Student: The target is the anti-sigma factor NepR domain-containing protein from Bradyrhizobium.

Target sequence: MAKAVASDAKPDTATANSMPPARDPKLAVEEEYQMARRLNTVQSLELFIARHPDDPLAARARADLRSLSR

Starting minibinder: SSLAERAKELFKKYIKQLKDEPKFAKHIERKVKEMEAAEELASFLQIVLMLYGHLISPEVFEKIKRELEKIKKELNN

Predicted starting complex, target first:
């Protein structure tokens, strides 16, 4: 099997074409939004907006806040 | 109160660790300055740690978490 080719060449070898940080910025923002939604508090959503005010998900978080304020 | 001041000191330690997040750090600092009650500060710090504890070193996170638990325990007596 080719993958068992003992290439064992570790991914950490110069494949340091290096994965983007585990926290790809786009993925991190979506994940942060989902966590703020999971907590679903005024504070969690405001923190998300404060950190990512220009992200499209911030507009969604602002709408979520309006629903909580009722 | 000394519990509220202890909680504010924990926020200062957290904010100091936000090297690349100046706007976020300023937001937290502003919210903390508006708070006087230790229960309110502890609740806010709990949320900050739950959502954004990963933005700081694990060592500092654990120290802050441990101190927050002490404050919460005293508040519940």
């Amino acid at each position: 099997m080719a993958k068992a080719v003992a290439s064992d060449a570790k991914p950490d070898t110069a494949t340091a074409n290096s994965m983007p940080p585990a926290r790809d910025p786009k993925l991190a923002v979506e994940e942060e939004y989902q966590m703020a939604r999971r907590l679903n508090t005024v504070q969690s959503l405001e923190l998300f907006i404060a950190r990512h005010p220009d992200d499209p998900l911030a507009a969604r978080a602002r709408a979520d806040l309006r629903s909580l304020s009722r | 109160s000394s519990l509220a001041e202890r909680a504010k000191e924990l926020f200062k330690k957290y904010i100091k660790q936000l090297k690349d997040e100046p706007k976020f750090a300023k937001h937290i600092e502003r919210k903390v300055k508006e708070m006087e009650a230790a229960e309110e500060l502890a609740s806010f710090l709990q949320i900050v740690l739950m959502l954004y504890g990963h933005l700081i070193s694990p060592e500092v996170f654990e120290k802050i978490k441990r101190e927050l638990e002490k404050i919460k325990k005293e508040l519940n007596n």

Every structure and every effect on binding discussed here comes from computation, not experiment.

Does the binder variant Glu21Asp + Phe44Asn + Ile47Tyr hold the target more tightly or more loosely than the starting design?

Tutor: Far more loosely, by prediction, so the starting design stays. There, binder Glu21 forms a salt bridge from a loop to target Arg51. On binder helix 3, Phe44 rests against target Gln43 and Leu47, and Ile47 against target Leu39 and Ser44. The variant has no reliable modelled placement, so its contacts are unknown and no single substitution can be blamed.

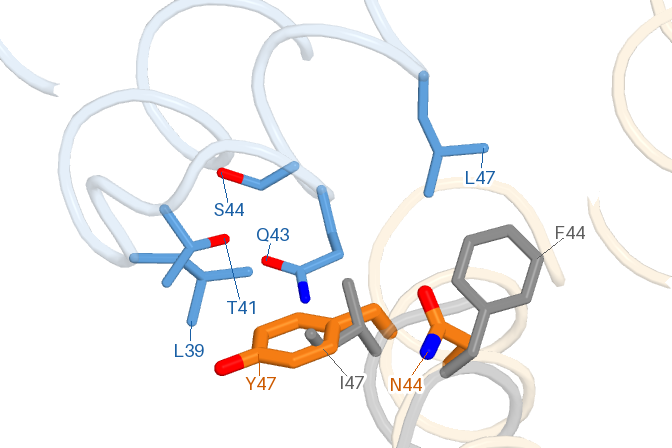
Ile47Tyr and Phe44Asn near target Leu39, Gln43, Ser44 and Leu47, with old side chains gray, new ones orange and target residues blue. The close-ups each come from a single predicted structure, whose polar contacts are dashed; the text goes by what most predictions agree on, which may be fewer bonds.

Student: Does Phe24Asp tend to improve or spoil binding?

Tutor: It seems to do neither in the predictions, and is not kept. Phe24, on binder helix 2, lies against target Leu47, Ala50 and Arg51. With aspartate, the binder sits differently and this residue only grazes target Pro20, so the tie does not show that the original patch accepts a charge.

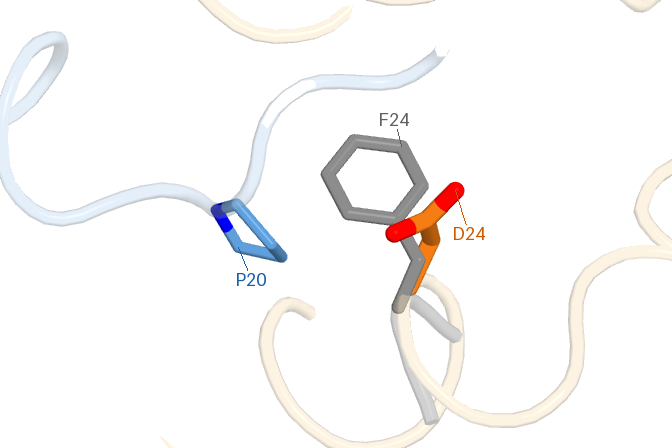
Phe24Asp near target Pro20, with the old binder laid onto the new pose.

Student: Is Glu21Asp + Phe24Glu + Phe44Val going to bind worse?

Tutor: Yes, it is predicted to be far worse, with no dependable arrangement on the target. It shortens the binder's acid that reaches target Arg51 and removes aromatic rings from around target Leu47. Either loss could matter, but they are not separated here.

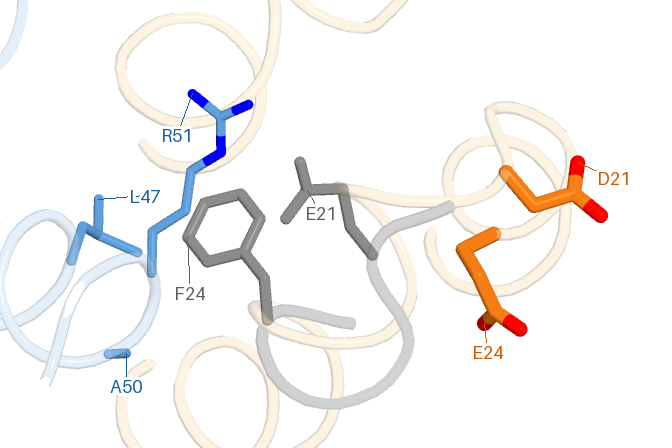
Phe24Glu and Glu21Asp near target Leu47, Ala50 and Arg51, with the variant laid onto the earlier pose.

Student: Does His54Phe bind more tightly or more loosely than the starting design?

Tutor: More tightly, as modelled, making it the best design so far. His54, on binder helix 3, has no steady target contact, and phenylalanine only brushes target Glu32 and Arg51. The new ring is more hydrophobic, but such light contact does not really explain the gain.

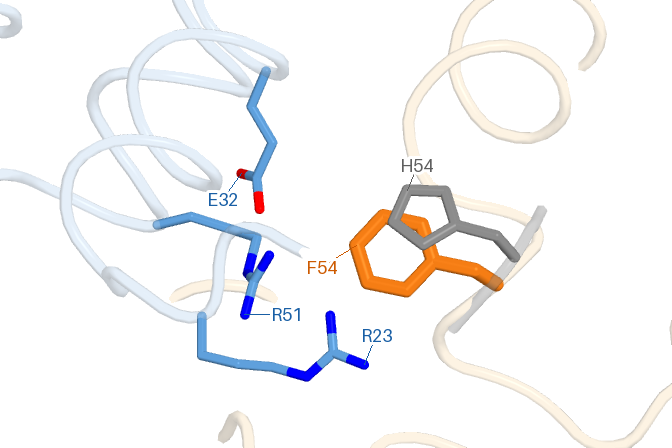
His54Phe beside target Arg23, Glu32 and Arg51.

Student: Building on that, does Ile47His + Val48Tyr + Phe54Arg improve or spoil binding?

Tutor: It is expected to spoil it badly. Binder position 47 trades packing against target Ser44 for contact with Thr41 and Gln43, including a hydrogen bond to Thr41. Binder Tyr48 meets target Leu47 as valine does, while Arg54 hardly reaches target Glu32. Elsewhere, binder Tyr52 loses its hydrogen bond to Glu32, and binder Leu55 leaves target Arg51. The bulkier, more polar face of helix 3 may seat poorly.

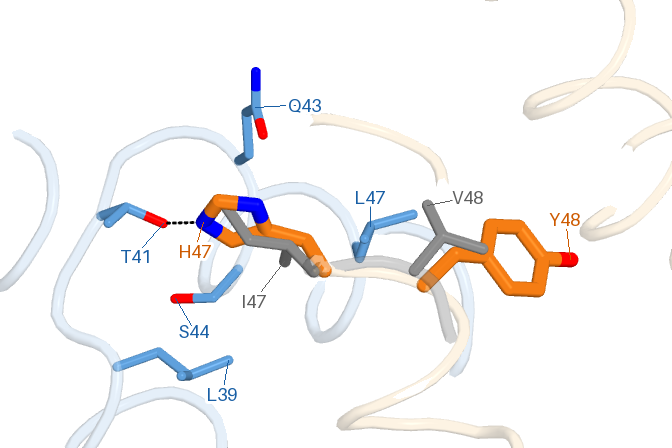
Ile47His and Val48Tyr with target Thr41, Gln43, Ser44 and Leu47.

Student: Will Lys31Arg + Val48Leu + Leu51Met bind worse?

Tutor: No, better by prediction, and all three substitutions carry forward. Arg31, on binder helix 2, preserves the salt bridge to target Glu46. Binder Leu48 stays against target Leu47, although binder Ile28 loses that contact. Binder Met51 keeps target Ala36 and Ser44 and exchanges Met35 for Leu39. Longer side chains of similar chemistry may fit this surface more closely, but none earns the credit alone.

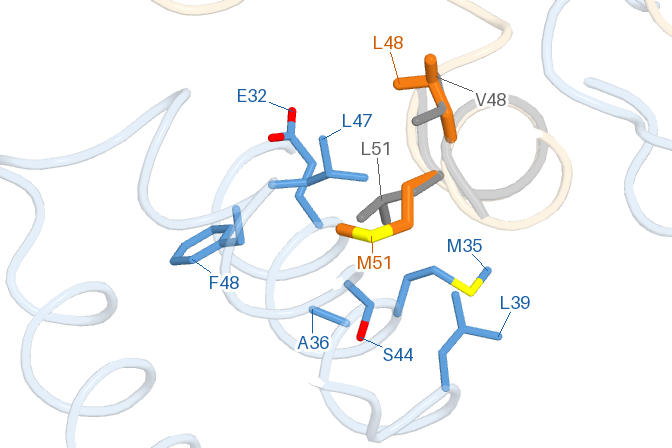
Leu51Met and Val48Leu near target Met35, Ala36, Leu39, Ser44 and Leu47, with the old binder laid onto the new pose.

Student: Does Glu62Phe help or harm binding?

Tutor: Neither, as computed, so it is left out. Position 62, on binder helix 4, makes no lasting target contact with either side chain. A hydrophobic ring presumably adds little without a partner.

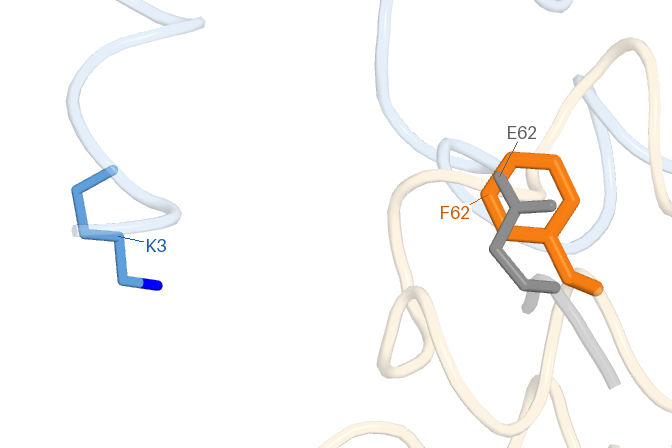
Glu62Phe shown with target Lys3.

Student: Is Leu48Phe + Tyr52Trp + Ile56Leu tighter or looser than the best design so far?

Tutor: Much looser, in the predictions. Binder Phe48 still meets target Leu47. Binder Trp52 retains tyrosine's hydrogen bond to target Glu32 and its packing against Glu32, Leu47 and Arg51, and adds target Phe48. Binder loop position 56 stays out of contact, but Leu55 loses target Arg51. The larger rings may crowd helix 3, though the contacts hardly account for so large a drop.

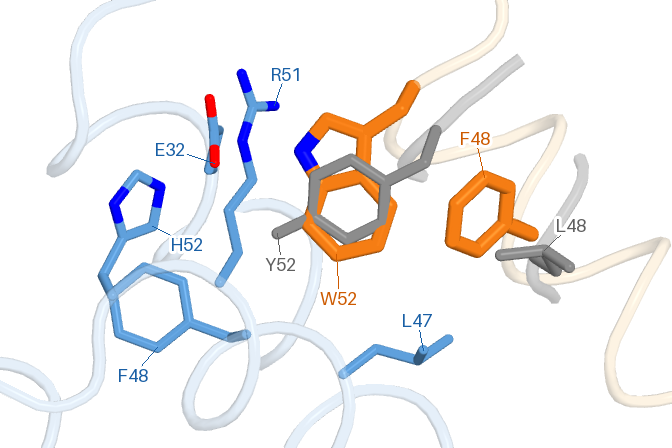
Tyr52Trp and Leu48Phe among target Glu32, Leu47, Phe48 and Arg51.

Student: Is Phe24Leu going to weaken binding?

Tutor: No, it is predicted to strengthen it, and this becomes the best design so far. Leucine only skims target Leu47, Ala50 and Arg51, where phenylalanine packs against them. However, the binder shifts: its His27 gains target Glu46 and Leu47, and its Ile28 regains Leu47. A smaller hydrophobic residue plausibly lets the rest of helix 2 settle closer.

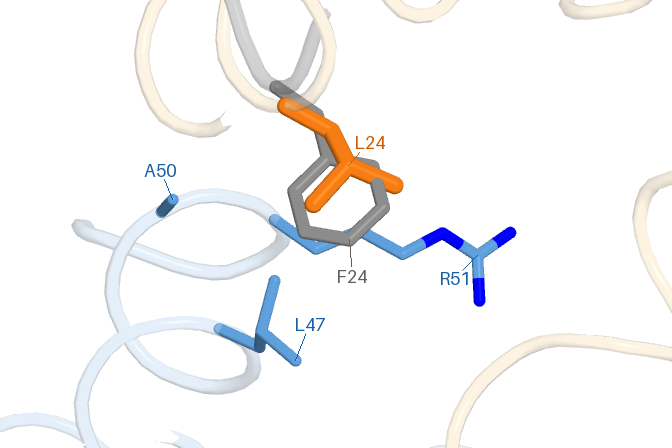
Phe24Leu near target Leu47, Ala50 and Arg51, with the old binder laid onto the new pose.

Student: Does Met50Ala tighten or loosen binding?

Tutor: Neither; it is modelled to bind about as well, and methionine stays. Met50, on binder helix 3, leans on target Leu39, whereas alanine scarcely reaches target Met35 and Leu39. Losing most of the side chain costs little, which suggests that this contact is peripheral.

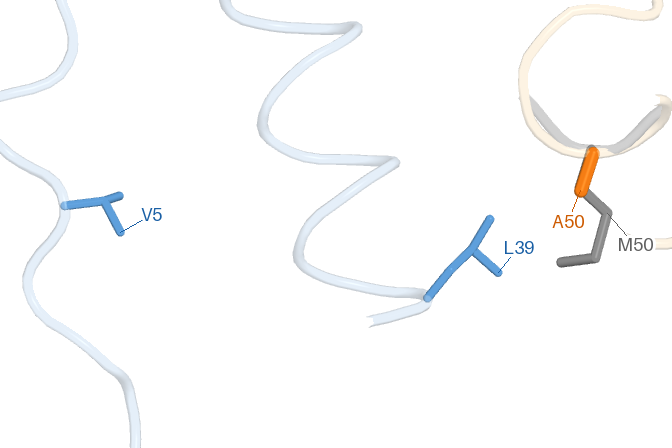
Met50Ala with target Val5 and Leu39.

Student: Does Ile47Trp tend to improve or spoil binding?

Tutor: It spoils predicted binding severely. In the best design so far, binder Ile47 nestles against target Thr41, Gln43 and Ser44. With tryptophan, no trustworthy complex emerges. The likely reading is that this spot suits a compact side chain and lacks room for an indole ring.

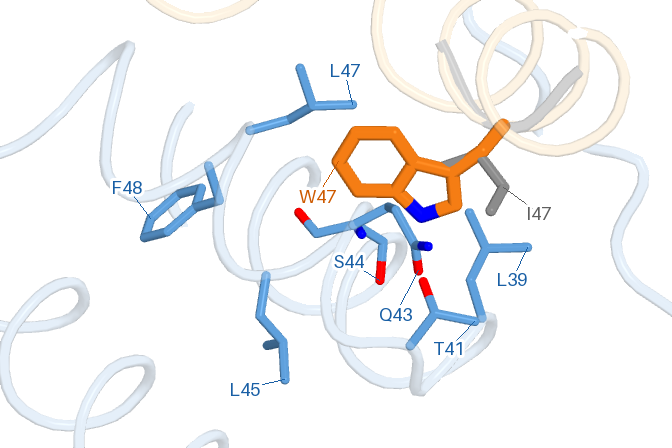
Ile47Trp near target Thr41, Gln43 and Ser44, with the variant laid onto the earlier pose.

Student: Will His27Arg + Ile28Val + Met51Val bind worse?

Tutor: Yes, worse by prediction. Binder Arg27 keeps target Ala50 but loses histidine's contacts with Glu46 and Leu47, and binder Val28 only grazes Leu47. Binder Met51 now spans target Met35, Ala36, Leu39, Ser44, Leu47 and Phe48, of which valine reaches just Met35. Binder Tyr52 picks up target Phe48, apparently too little to offset thinner packing along both helices.

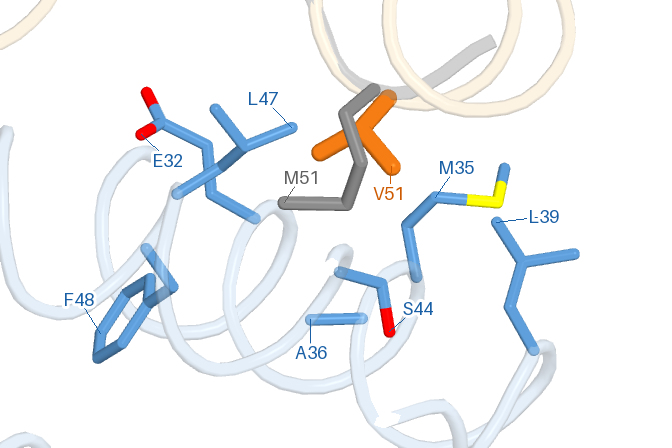
Met51Val facing target Met35, Ala36, Leu39, Ser44, Leu47 and Phe48.

Student: Does Phe44Trp + Ile47Val + Phe61Leu bind more tightly or more loosely?

Tutor: More loosely, as computed. Binder Trp44 keeps phenylalanine's partners, target Gln43 and Leu47. Binder Val47 holds target Gln43 and Ser44 but loses Thr41, and binder His27 comes off target Leu47. Position 61, on binder helix 4, has no steady target contact either way. Poorer packing may be responsible, though an effect within the binder's fold is also possible.

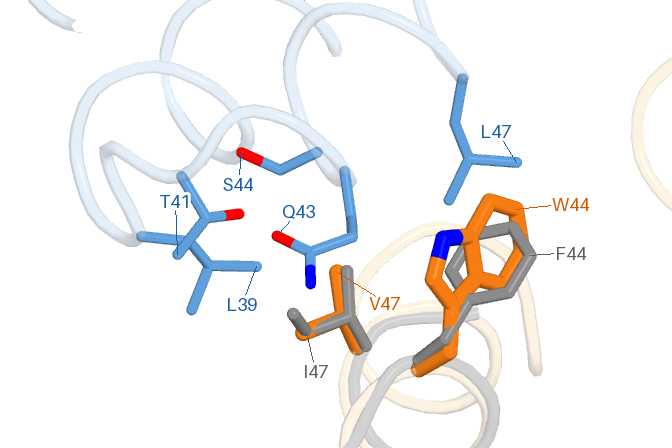
Ile47Val and Phe44Trp beside target Thr41, Gln43, Ser44 and Leu47.

Student: Does Gln17Met + Arg31Met + Leu48Val improve or spoil binding?

Tutor: It is expected to spoil it greatly. Binder Met31 lies against target Gln43 and Leu47 but cannot form arginine's salt bridge to Glu46. Binder Val48 barely reaches Leu47, and position 17 on helix 1 remains out of contact. The binder shifts, separating its His27 from target Glu46, its Ile47 from target Gln43 and its Met51 from target Phe48. Losing the charge pair and leucine's reach together may unseat it.

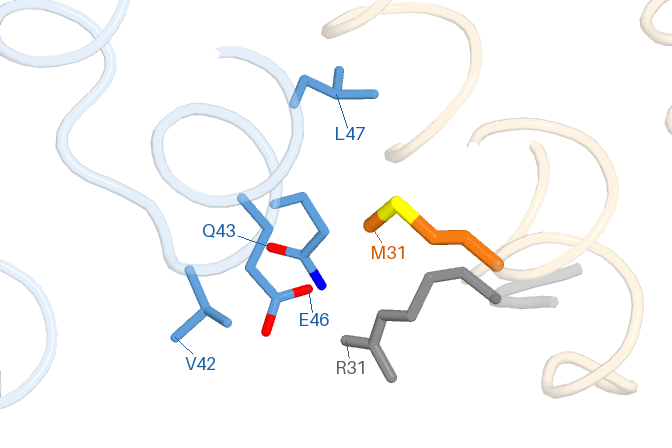
Arg31Met near target Val42, Gln43, Glu46 and Leu47.

Student: Is Met50Leu going to bind worse?

Tutor: No, about equally in the predictions, and it is not adopted. Leucine rests on target Leu39 just as methionine does. Together with the alanine variant, this suggests that binder position 50 tolerates nonpolar side chains of quite different sizes.

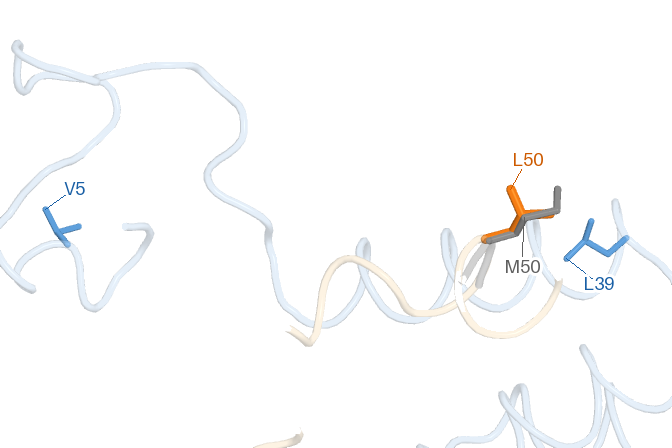
Met50Leu with target Val5 and Leu39.

Student: Is Ser57Lys tighter or looser than the best design so far?

Tutor: Neither; modelled binding is about the same, so serine stays. Position 57 lies in a binder loop, and neither residue engages the target steadily. The added charge appears to find no partner.

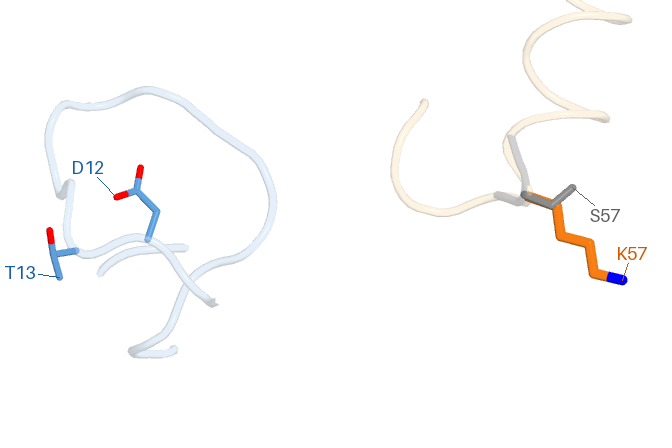
Ser57Lys shown with target Asp12 and Thr13.

Student: Does Lys23Asn + Phe54Gly + Ser57Asp help or harm binding?

Tutor: By prediction it does neither, and it is not carried forward. On binder helix 2, Lys23 lies against target Pro53, while asparagine only brushes Ala50 and Pro53. Binder Phe54 by now rests on target Glu32, whereas glycine just grazes target Asp24. Binder position 57 stays unengaged. The ring at 54 thus seems dispensable in this combination, despite its earlier benefit.

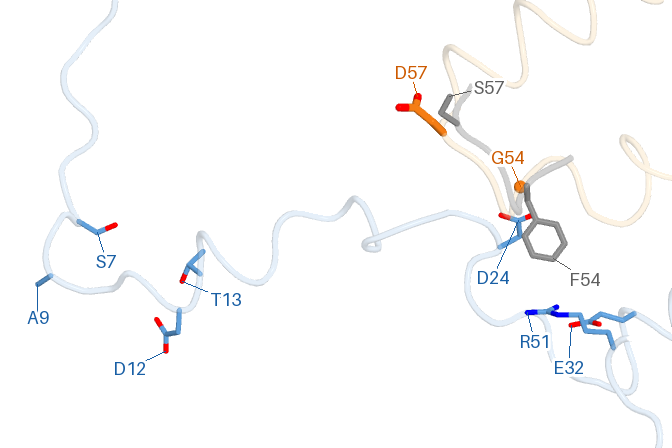
Phe54Gly and Ser57Asp with target Asp12, Thr13, Asp24, Glu32 and Arg51.

Student: Will His27Arg + Met51Val + Tyr52Glu bind worse?

Tutor: Yes, far worse as computed, with no reliable placement. It replaces binder His27, which covers target Glu46, Leu47 and Ala50, and shortens the wide-reaching Met51. It also removes binder Tyr52, which hydrogen-bonds to target Glu32 and lies against Leu47 and Arg51. A glutamate there might repel Glu32, but that effect is not isolated.

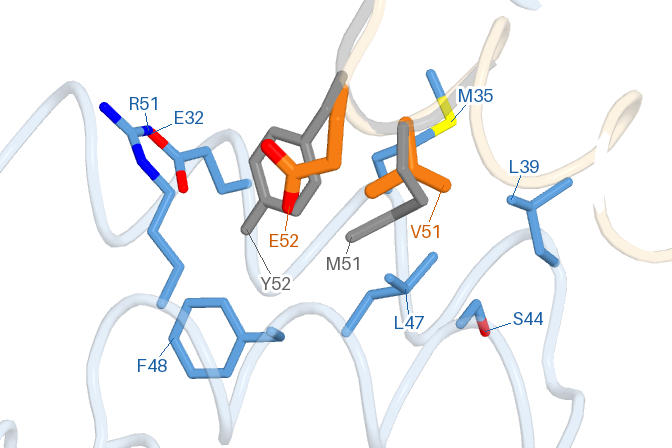
Met51Val and Tyr52Glu near target Glu32, Met35, Leu47 and Arg51, with the variant laid onto the earlier pose.

Student: Does Met51Trp bind more tightly or more loosely?

Tutor: Far more loosely, the predictions say, and they yield no convincing complex. Binder Met51 fits among target Met35, Ala36, Leu39, Ser44, Leu47 and Phe48. A slim, flexible chain can probably follow that mostly hydrophobic surface in a way that a broad, rigid ring cannot.

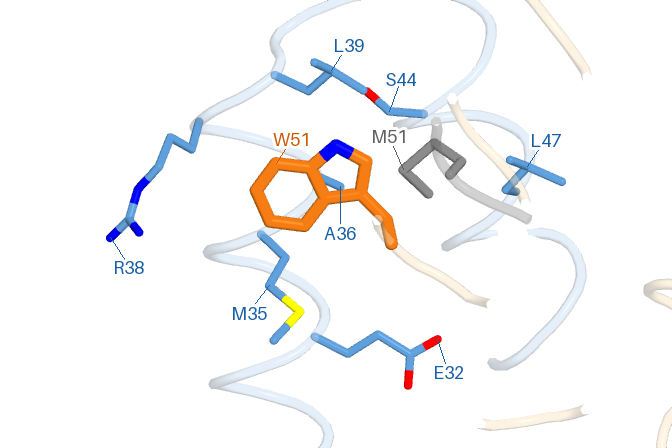
Met51Trp among target Met35, Ala36, Leu39, Ser44 and Leu47.

Student: Which design is best overall?

Tutor: The one carrying Phe24Leu + Lys31Arg + Val48Leu + Leu51Met + His54Phe. It is predicted to bind far better than the starting design, and its interface is modelled with confidence.

Its sequence is: SSLAERAKELFKKYIKQLKDEPKLAKHIERRVKEMEAAEELASFLQILLMMYGFLISPEVFEKIKRELEKIKKELNN

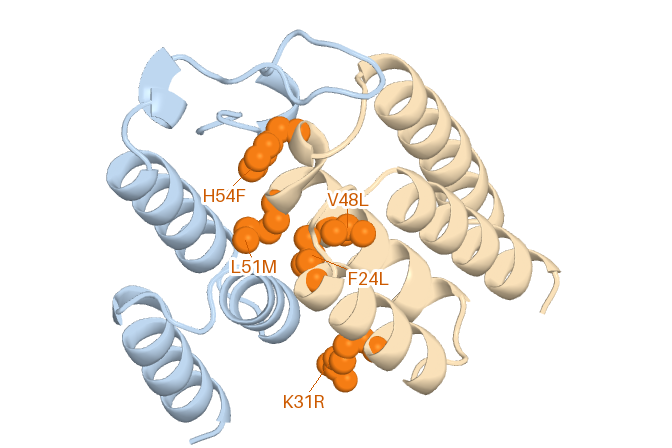
The whole final complex, with the target pale blue, the binder pale orange and side chains that differ from the start as orange spheres.

Student: What does this target want from a binder?

Tutor: The predictions favor a closely fitted, mostly hydrophobic face on binder helices 2 and 3. Binder His27, Ile28, Phe44, Leu48, Met51 and Tyr52 gather around target Leu47. Flexible methionine suits binder position 51, compact isoleucine suits 47, and leucine at 24 appears to let its neighbors close in.

Around that core, the favored design pairs binder Arg31 with target Glu46, binder Glu21 with target Arg51, and the hydrogen-bonding ring of binder Tyr52 with target Glu32. These positions change only alongside others, so their individual worth is less certain. Phenylalanine at binder position 54 helps in one setting, while positions 50, 57 and 62 seem indifferent to the substitutions tried.

The predictions argue most directly against tryptophan at binder position 47 or 51. They also disfavor combinations that shrink the central side chains, crowd them with larger rings, make them polar or give up the salt bridge to target Glu46.